The target is the polynucleotide kinase PNKP phosphatase domain-containing protein from the TACK group.

Target sequence: MDRYLPKKFQLAAVFDLDGVLFDVSKRLEKTLEEIGVKNLNELSKTQKRIFWDIFLSTKYMYLDRPNIKLVKHIQDLKSNNVKIIIVTGRREDRQGEYTLKQLQEAGIEYDEIYFRPPGYYQKDYVFKTEIVKKLLRRGYKIIEFWDDNKEVIKRVKELLPYTNVIYYDF

Starting minibinder sequence: MKYFRLIVRDEEGEIQFVIVFLEKSLEDVLESVIQIDFEDEDEKARLKQLEKLKELIKNKKDDDDDKGDIDVKIKPKKK

This is the structural model for those sequences.
Amino acid sequence: MDRYLPKKFQLAAVFDLDGVLFDVSKRLEKTLEEIGVKNLNELSKTQKRIFWDIFLSTKYMYLDRPNIKLVKHIQDLKSNNVKIIIVTGRREDRQGEYTLKQLQEAGIEYDEIYFRPPGYYQKDYVFKTEIVKKLLRRGYKIIEFWDDNKEVIKRVKELLPYTNVIYYDF
Amino acid sequence: MKYFRLIVRDEEGEIQFVIVFLEKSLEDVLESVIQIDFEDEDEKARLKQLEKLKELIKNKKDDDDDKGDIDVKIKPKKK
Repeated sequence: MDRYLPKKFQLAAVFDLDGVLFDVSKRLEKTLEEIGVKNLNELSKTQKRIFWDIFLSTKYMYLDRPNIKLVKHIQDLKSNNVKIIIVTGRREDRQGEYTLKQLQEAGIEYDEIYFRPPGYYQKDYVFKTEIVKKLLRRGYKIIEFWDDNKEVIKRVKELLPYTNVIYYDF
Repeated sequence: MKYFRLIVRDEEGEIQFVIVFLEKSLEDVLESVIQIDFEDEDEKARLKQLEKLKELIKNKKDDDDDKGDIDVKIKPKKK
């Protein structure tokens, strides 16, 4: 029956993981400590590649903490028939199964997750704007979009001028 | 819990996107992707592909694995 509904009647709220549904500050701190620098600005080009290889692995994900306030908000959205869509720069091939376990343990309900696919090296705003376009084509009306990346927020506001596009800062 | 990974590749084999979803959303996700990412195909061809994927998934649901991989190939889309 759902295939006969106009696609624009399906409400959705879109959430990032890192820096939104999960506080990843401890994973970030531990990754920088392993490399021997204090902040991201100190990374050389080679160290940036090493940083992302570690940070986007499971090695320090045990340090991630769920955002309890947003868990409650998601429960409210789902009770109002809003689909919960996660769009994350986490690597599907390395972090996918761990991420699903984290979501389950935190009680975070979701309908769909789009991960960064294997071999995808473009910036987060490229990836996430392409997914937003796909969601619109699938008939979702996106009422909320949550991200902690300013470039993503800027680009998504251009695509979704009437959506509550929320820049999240822990 | 049983989840599915939909892996969509272009004709060169490069992965375009990956969707993870729970079994309860399976039919809805597949129908949406087939309708949109295969829109250049006629409706009969899209229905055939949808039924093939559903049959493939049925066989994977009988496995002991907790996950089902759905790997489909599309034409590259112009932007």

All structures and binding effects described here are predictions; none come from measurements.

The first variant is I19V+E41Y+D42S. Binder I19, on the second strand, rests against target Y114, while loop residues E41 and D42 have no stable contact with the target. Under these mutations, predicted affinity moves downward, so the starting design remains the reference, the best design so far. V19 still meets Y114, the new loop residues stay off the target, and binder V20 adds a contact with target I113. These contacts do not explain the drop, and no single mutation can be blamed.

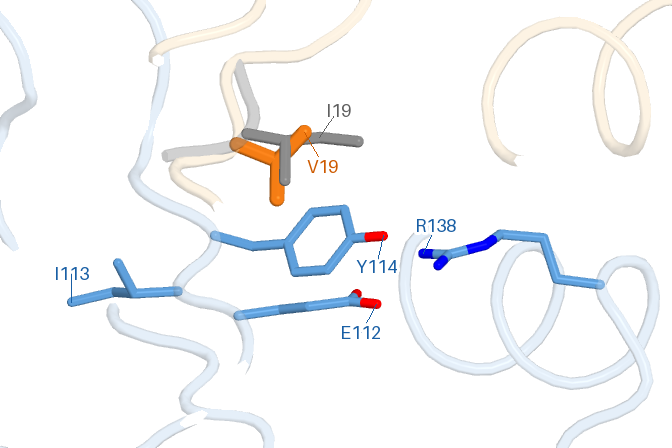
I19V near target E112, I113, Y114 and R138, with the old side chain gray, the new one orange and target residues blue. These views use one predicted model apiece and draw its polar contacts as dashes; the text goes by what most predictions agree on, which may be fewer bonds.

Next is Y3V+S25E+V29H+K67N. Binder Y3 hydrogen-bonds to target E97 and lies against L100, while binder K67 forms a salt bridge with E97. On the binder's first helix, S25 grazes target D111 and V29 leans on target E112. Upon these changes, the complex is predicted to form far less readily, and the reference stays. No reliable bound arrangement emerges. Losing the partners of E97, or placing a glutamate beside the acidic D111 and E112, could each contribute.

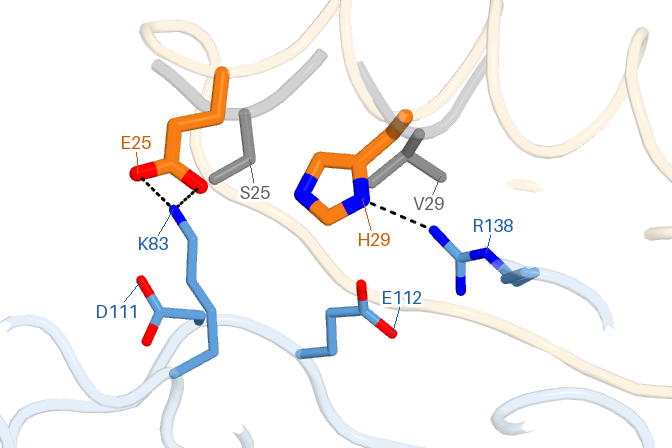
V29H and S25E beside target K83, D111, E112 and R138.

Let's talk about D37E, which lengthens a first-helix residue that forms a salt bridge with target K134. It helps predicted binding, and this variant becomes the reference. E37 keeps the bridge, although the backbone hydrogen bond between binder V18 and target F115 is lost. Glutamate's extra methylene may let the same charge reach the lysine more comfortably.

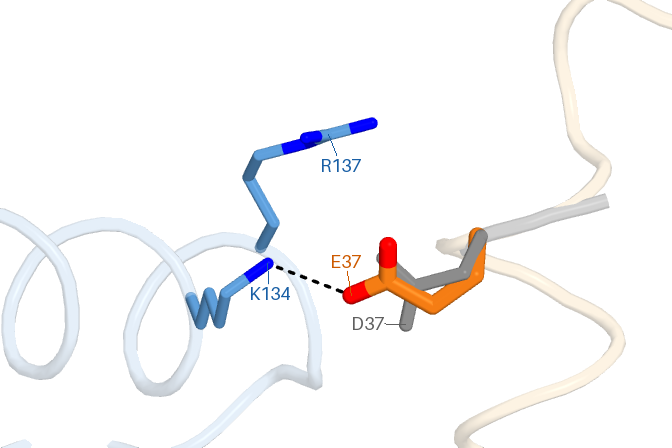
D37E with target K134 and R137.

I19V now comes alone, shortening the side chain that lies against target Y114. It leaves predicted binding about unchanged and is not carried forward. V19 retains the Y114 contact, and binder D28 now sits near the like-charged target E112. The methyl group that distinguishes isoleucine from valine seems dispensable here.

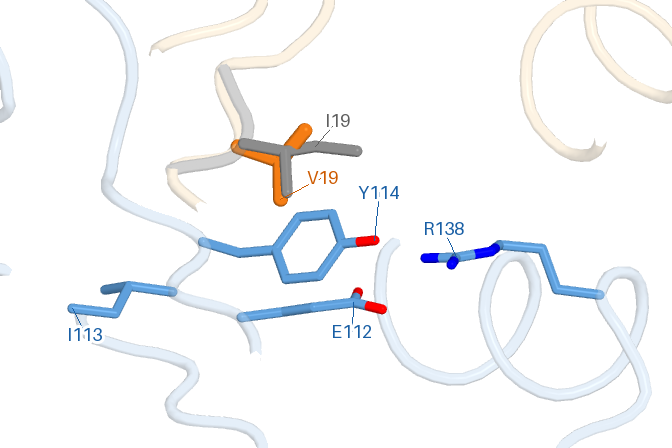
I19V among target E112, I113, Y114 and R138.

I36W alters a first-helix residue that nestles against target R137 and R138 and has a backbone hydrogen bond to R137. If the binder is given this mutation, it is expected to bind worse, so the reference keeps I36. Tryptophan still touches both arginines, but the hydrogen bond is absent. Its large, rigid ring may be hard to fit between the helix and the target.

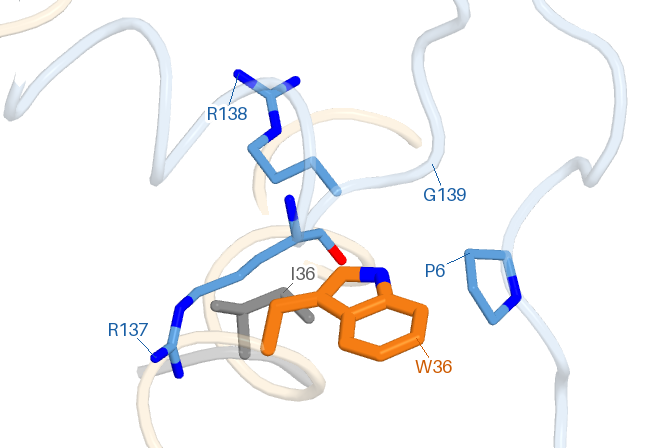
I36W with target P6, R137, R138 and G139.

I36V puts a smaller side chain at the same spot against target R137 and R138. Under I36V, computed affinity moves upward, making this the reference. Valine touches both arginines, binder Q16 gains a hydrogen bond to target K134, and binder I19 reaches target E112. The backbone hydrogen bond is absent here too, so its loss alone is unlikely to explain the tryptophan result. Size fits both results better: a compact residue may let neighboring parts of the binder settle closer.

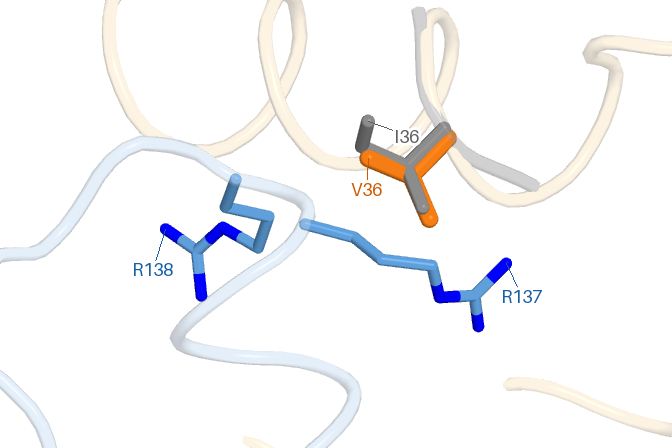
I36V against target R137 and R138.

S25R replaces the serine that only skims target D111. Upon this mutation, the complex is predicted to form about as readily, and the reference is unchanged. R25 makes salt bridges with target D111 and E112 and a hydrogen bond to target Y140, but also approaches the positive target R138. That repulsion, with the cost of stripping water from charged groups, may offset the new attractions.

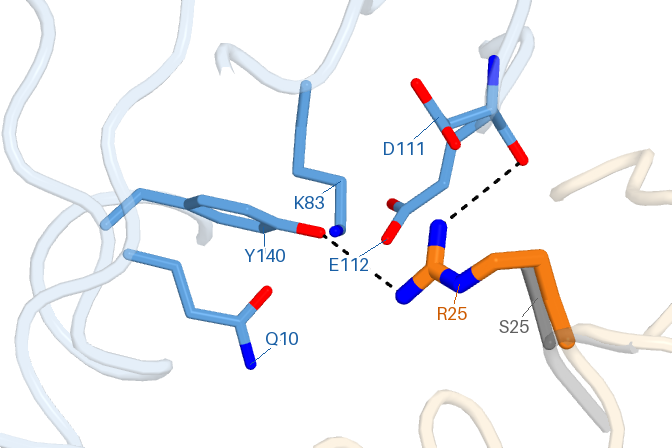
S25R with target Q10, K83, D111, E112 and Y140.

V29A+V36T+E37D+E39Q changes the first helix and the loop after it. Binder V29 contacts target E112, and binder V36 contacts target R137 and R138. Binder E37 and E39 form salt bridges with target K134 and R137, respectively. Taken together, these mutations badly hurt predicted binding, and none is kept. The binder can no longer be placed with confidence. Less nonpolar surface, a shorter acid and a missing charge plausibly loosen this whole stretch, though their shares cannot be separated.

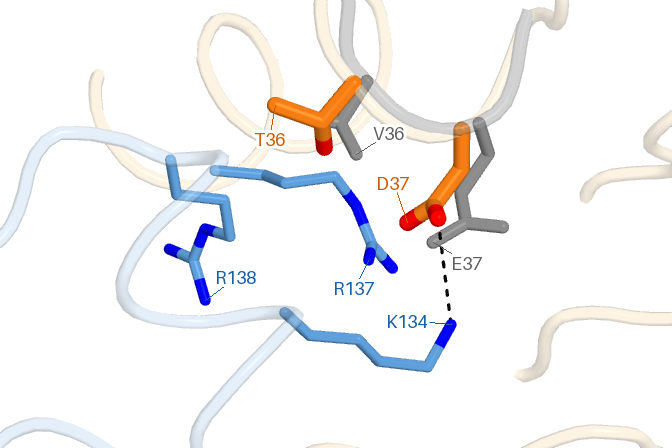
V36T and E37D near target K134, R137 and R138.

Q16E puts a charge on a second-strand residue that hydrogen-bonds to target K134. It leaves modelled binding essentially unchanged, so Q16 stays. The hydrogen bond becomes a salt bridge, but K134 already pairs with binder E37, and another acid may have little to add.

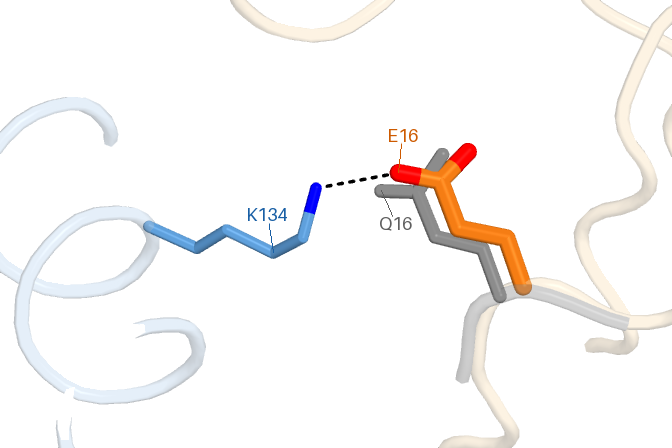
Q16E beside target K134.

S25N returns to the serine at the edge of target D111. Given this mutation, the binder is expected to bind much as before, and the reference stands. N25 hydrogen-bonds to target K83 and D111, including the backbone of D111. These bonds probably replace similar ones with water, so the added contacts bring little net benefit.

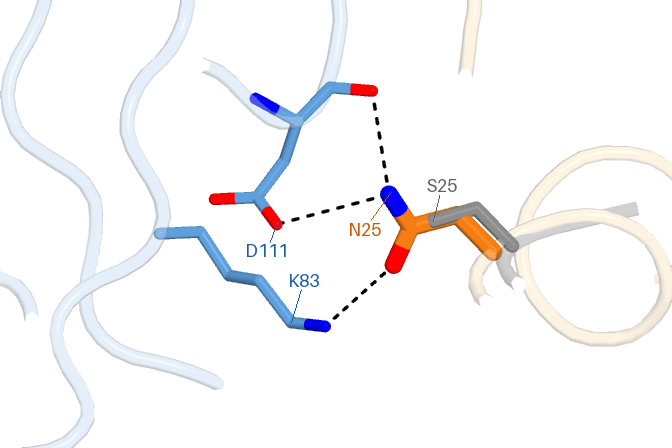
S25N with target K83 and D111.

V20Y enlarges a second-strand residue that sits against target L100 and F115 and pairs its backbone with target I113. Upon V20Y, the modelled complex forms about as readily, and valine is retained. Tyrosine preserves those contacts and also touches and hydrogen-bonds to target E92. Binder L22 gains contact with target Y110, but binder Q16 lets go of target K134, and binder F17 of target Y114. The ring appears to fit through adjustments that trade some contacts for others.

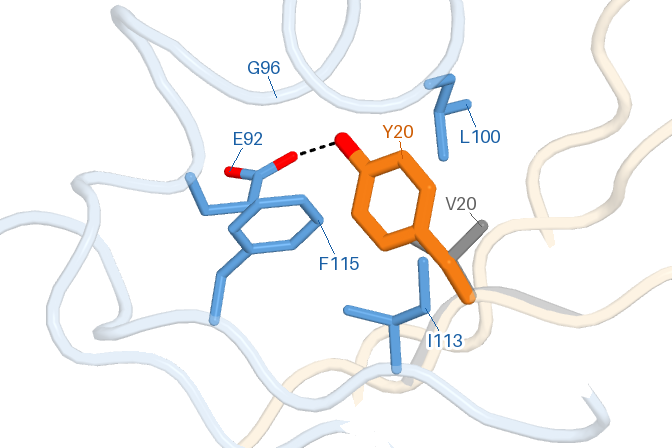
V20Y among target E92, G96, L100, I113 and F115.

Let's consider E37A, which removes the acid paired with target K134. It hurts predicted binding, so E37 stays. Alanine has no lasting target contact, and binder Q16 also loses its bond to K134, although binder L22 picks up target Y110. Together with D37E, this suggests that position 37 benefits from both a negative charge and enough reach to deliver it.

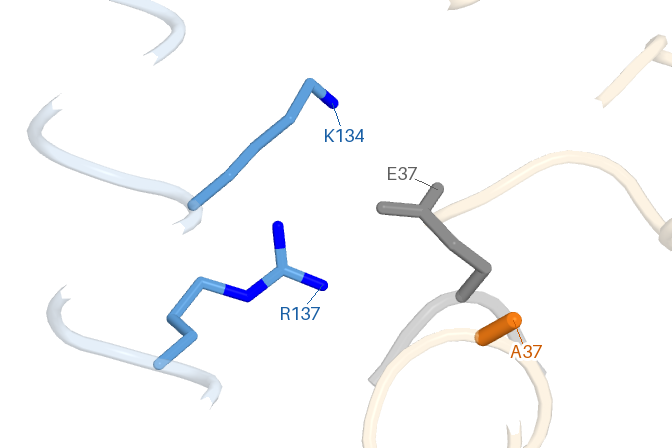
E37A near target K134 and R137.

Q16W exchanges the glutamine bonded to target K134 for a bulky aromatic residue. It weakens predicted binding and is set aside. W16 only brushes target P117 and K134, and binder I19 loses contact with target E112. Since glutamine and glutamate fare alike here, tryptophan probably brings awkward bulk without enough packing to replace their polar interaction.

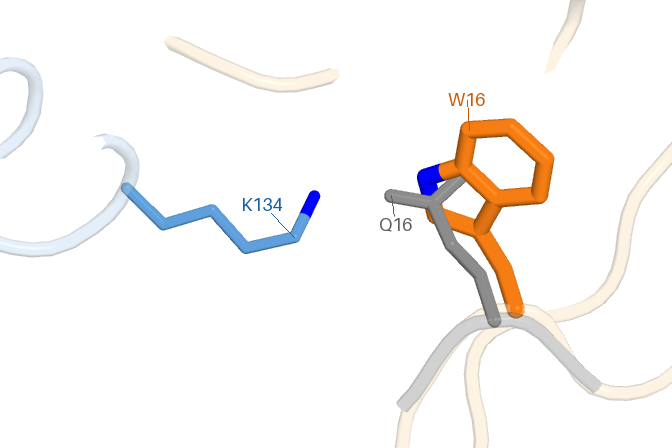
Q16W beside target K134.

In E12K+F17M+S25R, the binder's loop residue E12 starts with no stable target contact, F17 lies against target Y114 and K134, and S25 grazes target D111. The combination strengthens predicted binding and becomes the reference. M17 keeps the phenylalanine's partners and adds target I131, while K12 stays off the interface. R25 again engages target D111, E112 and Y140, close to the positive K83 and R138. Binder Q16 loses its bond to K134, and binder I19 its contact with E112.

S25R alone makes little difference, so a flexible methionine reaching further into a nonpolar patch is an appealing explanation. However, no variant isolates F17M, and the charge reversal at position 12 or a joint effect could also matter.

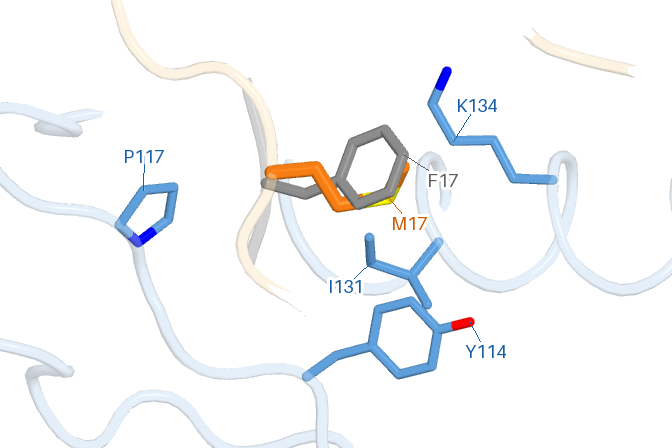
F17M with target Y114, P117, I131 and K134.

V18I+I19V+A45S+D62K changes both the second strand and the second helix. Binder V18 touches target E92 and binder I19 touches target Y114, whereas A45 and D62 have no persistent target contact. If the binder is given this set, it is predicted to bind better, and all four mutations enter the reference. I18 extends to target P117 and V19 adds target E112, each keeping its earlier partner. S45 and K62 remain off the interface, and a backbone hydrogen bond from binder V36 to target R137, present in the preceding reference, disappears. Better packing along the strand is plausible, but I19V alone is neutral in an earlier reference and the other mutations are never separated.

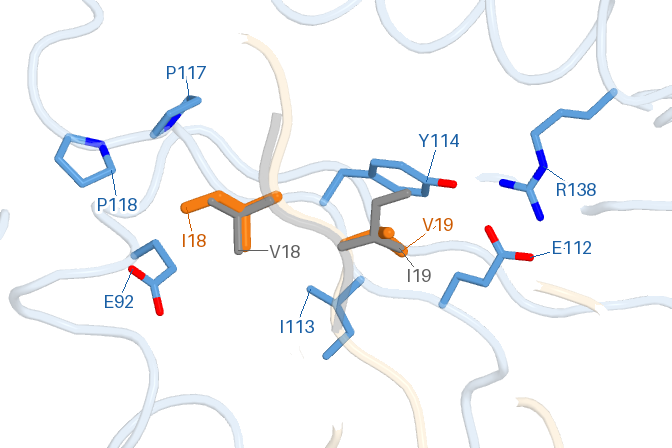
V18I and I19V with target E92, E112, Y114, P117 and P118.

E41Y, now alone, changes a loop residue that has no stable target contact. Under E41Y, predicted affinity moves downward, and the reference keeps E41. Tyrosine finds no steady partner either. Binder I18 gains a backbone hydrogen bond with target F115, while binder R25 loses its packing against target D111 and moves away from target K83. These shifts do not clearly explain the result, though it suggests that E41Y contributes to the first variant's decline.

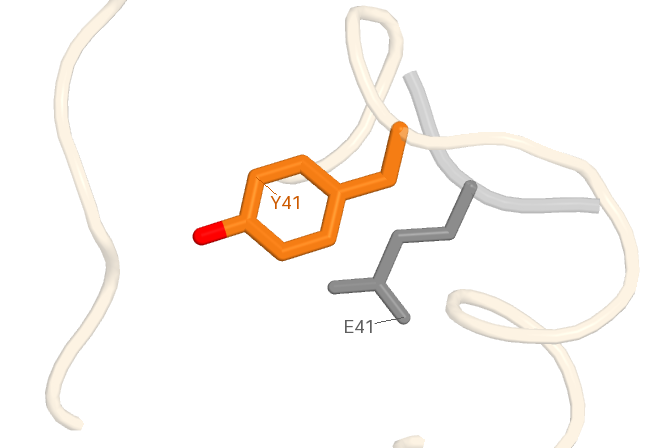
E41Y, with no target residue near enough to be drawn.

The best design overall carries E12K+F17M+V18I+I19V+S25R+I36V+D37E+A45S+D62K. It is predicted to bind far better than the starting design, and its interface is modelled with confidence.

Final sequence: MKYFRLIVRDEKGEIQMIVVFLEKRLEDVLESVIQVEFEDEDEKSRLKQLEKLKELIKNKKKDDDDKGDIDVKIKPKKK

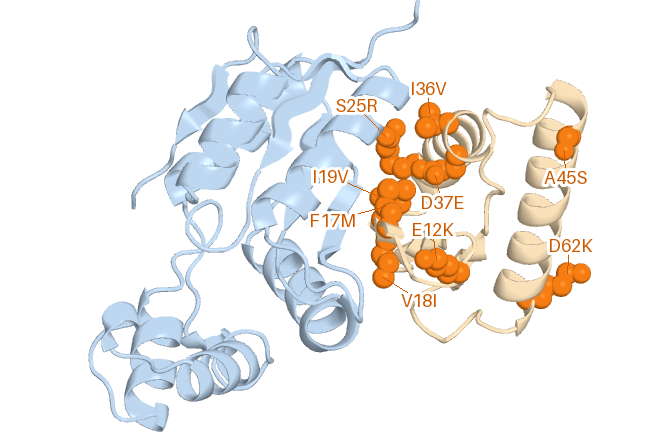
The final complex, with the target pale blue, the binder pale orange and side chains that differ from the start as orange spheres.

Against this target, the predictions favor a binder strand that pairs with the backbone of target I113 and presents a run of medium-sized nonpolar side chains. Binder M17 meets target Y114, I131 and K134, and I18 meets target E92 and P117. Binder V19 covers target E112 and Y114, and V20 covers target L100 and F115, where tyrosine fits without an advantage. Around this strand, binder Y3 touches target L100, R5 pairs with target E92, and I15 rests on target P117 and P118.

Along the binder's first helix and the following loop, the predictions favor a compact valine at 36 against target R137 and R138, and glutamate at 37 for target K134. The best design also keeps V29 against target E112 and E39 paired with target R137, though neither is tested alone. Binder position 16 accepts glutamine or glutamate, and position 25 accepts serine, asparagine or arginine, with no clear gain from extra polar contacts alone. The predictions disfavor tryptophan at 16 or 36, alanine at 37 and tyrosine at 41, and the largest predicted losses come from variants that strip or alter several established polar and nonpolar contacts at once.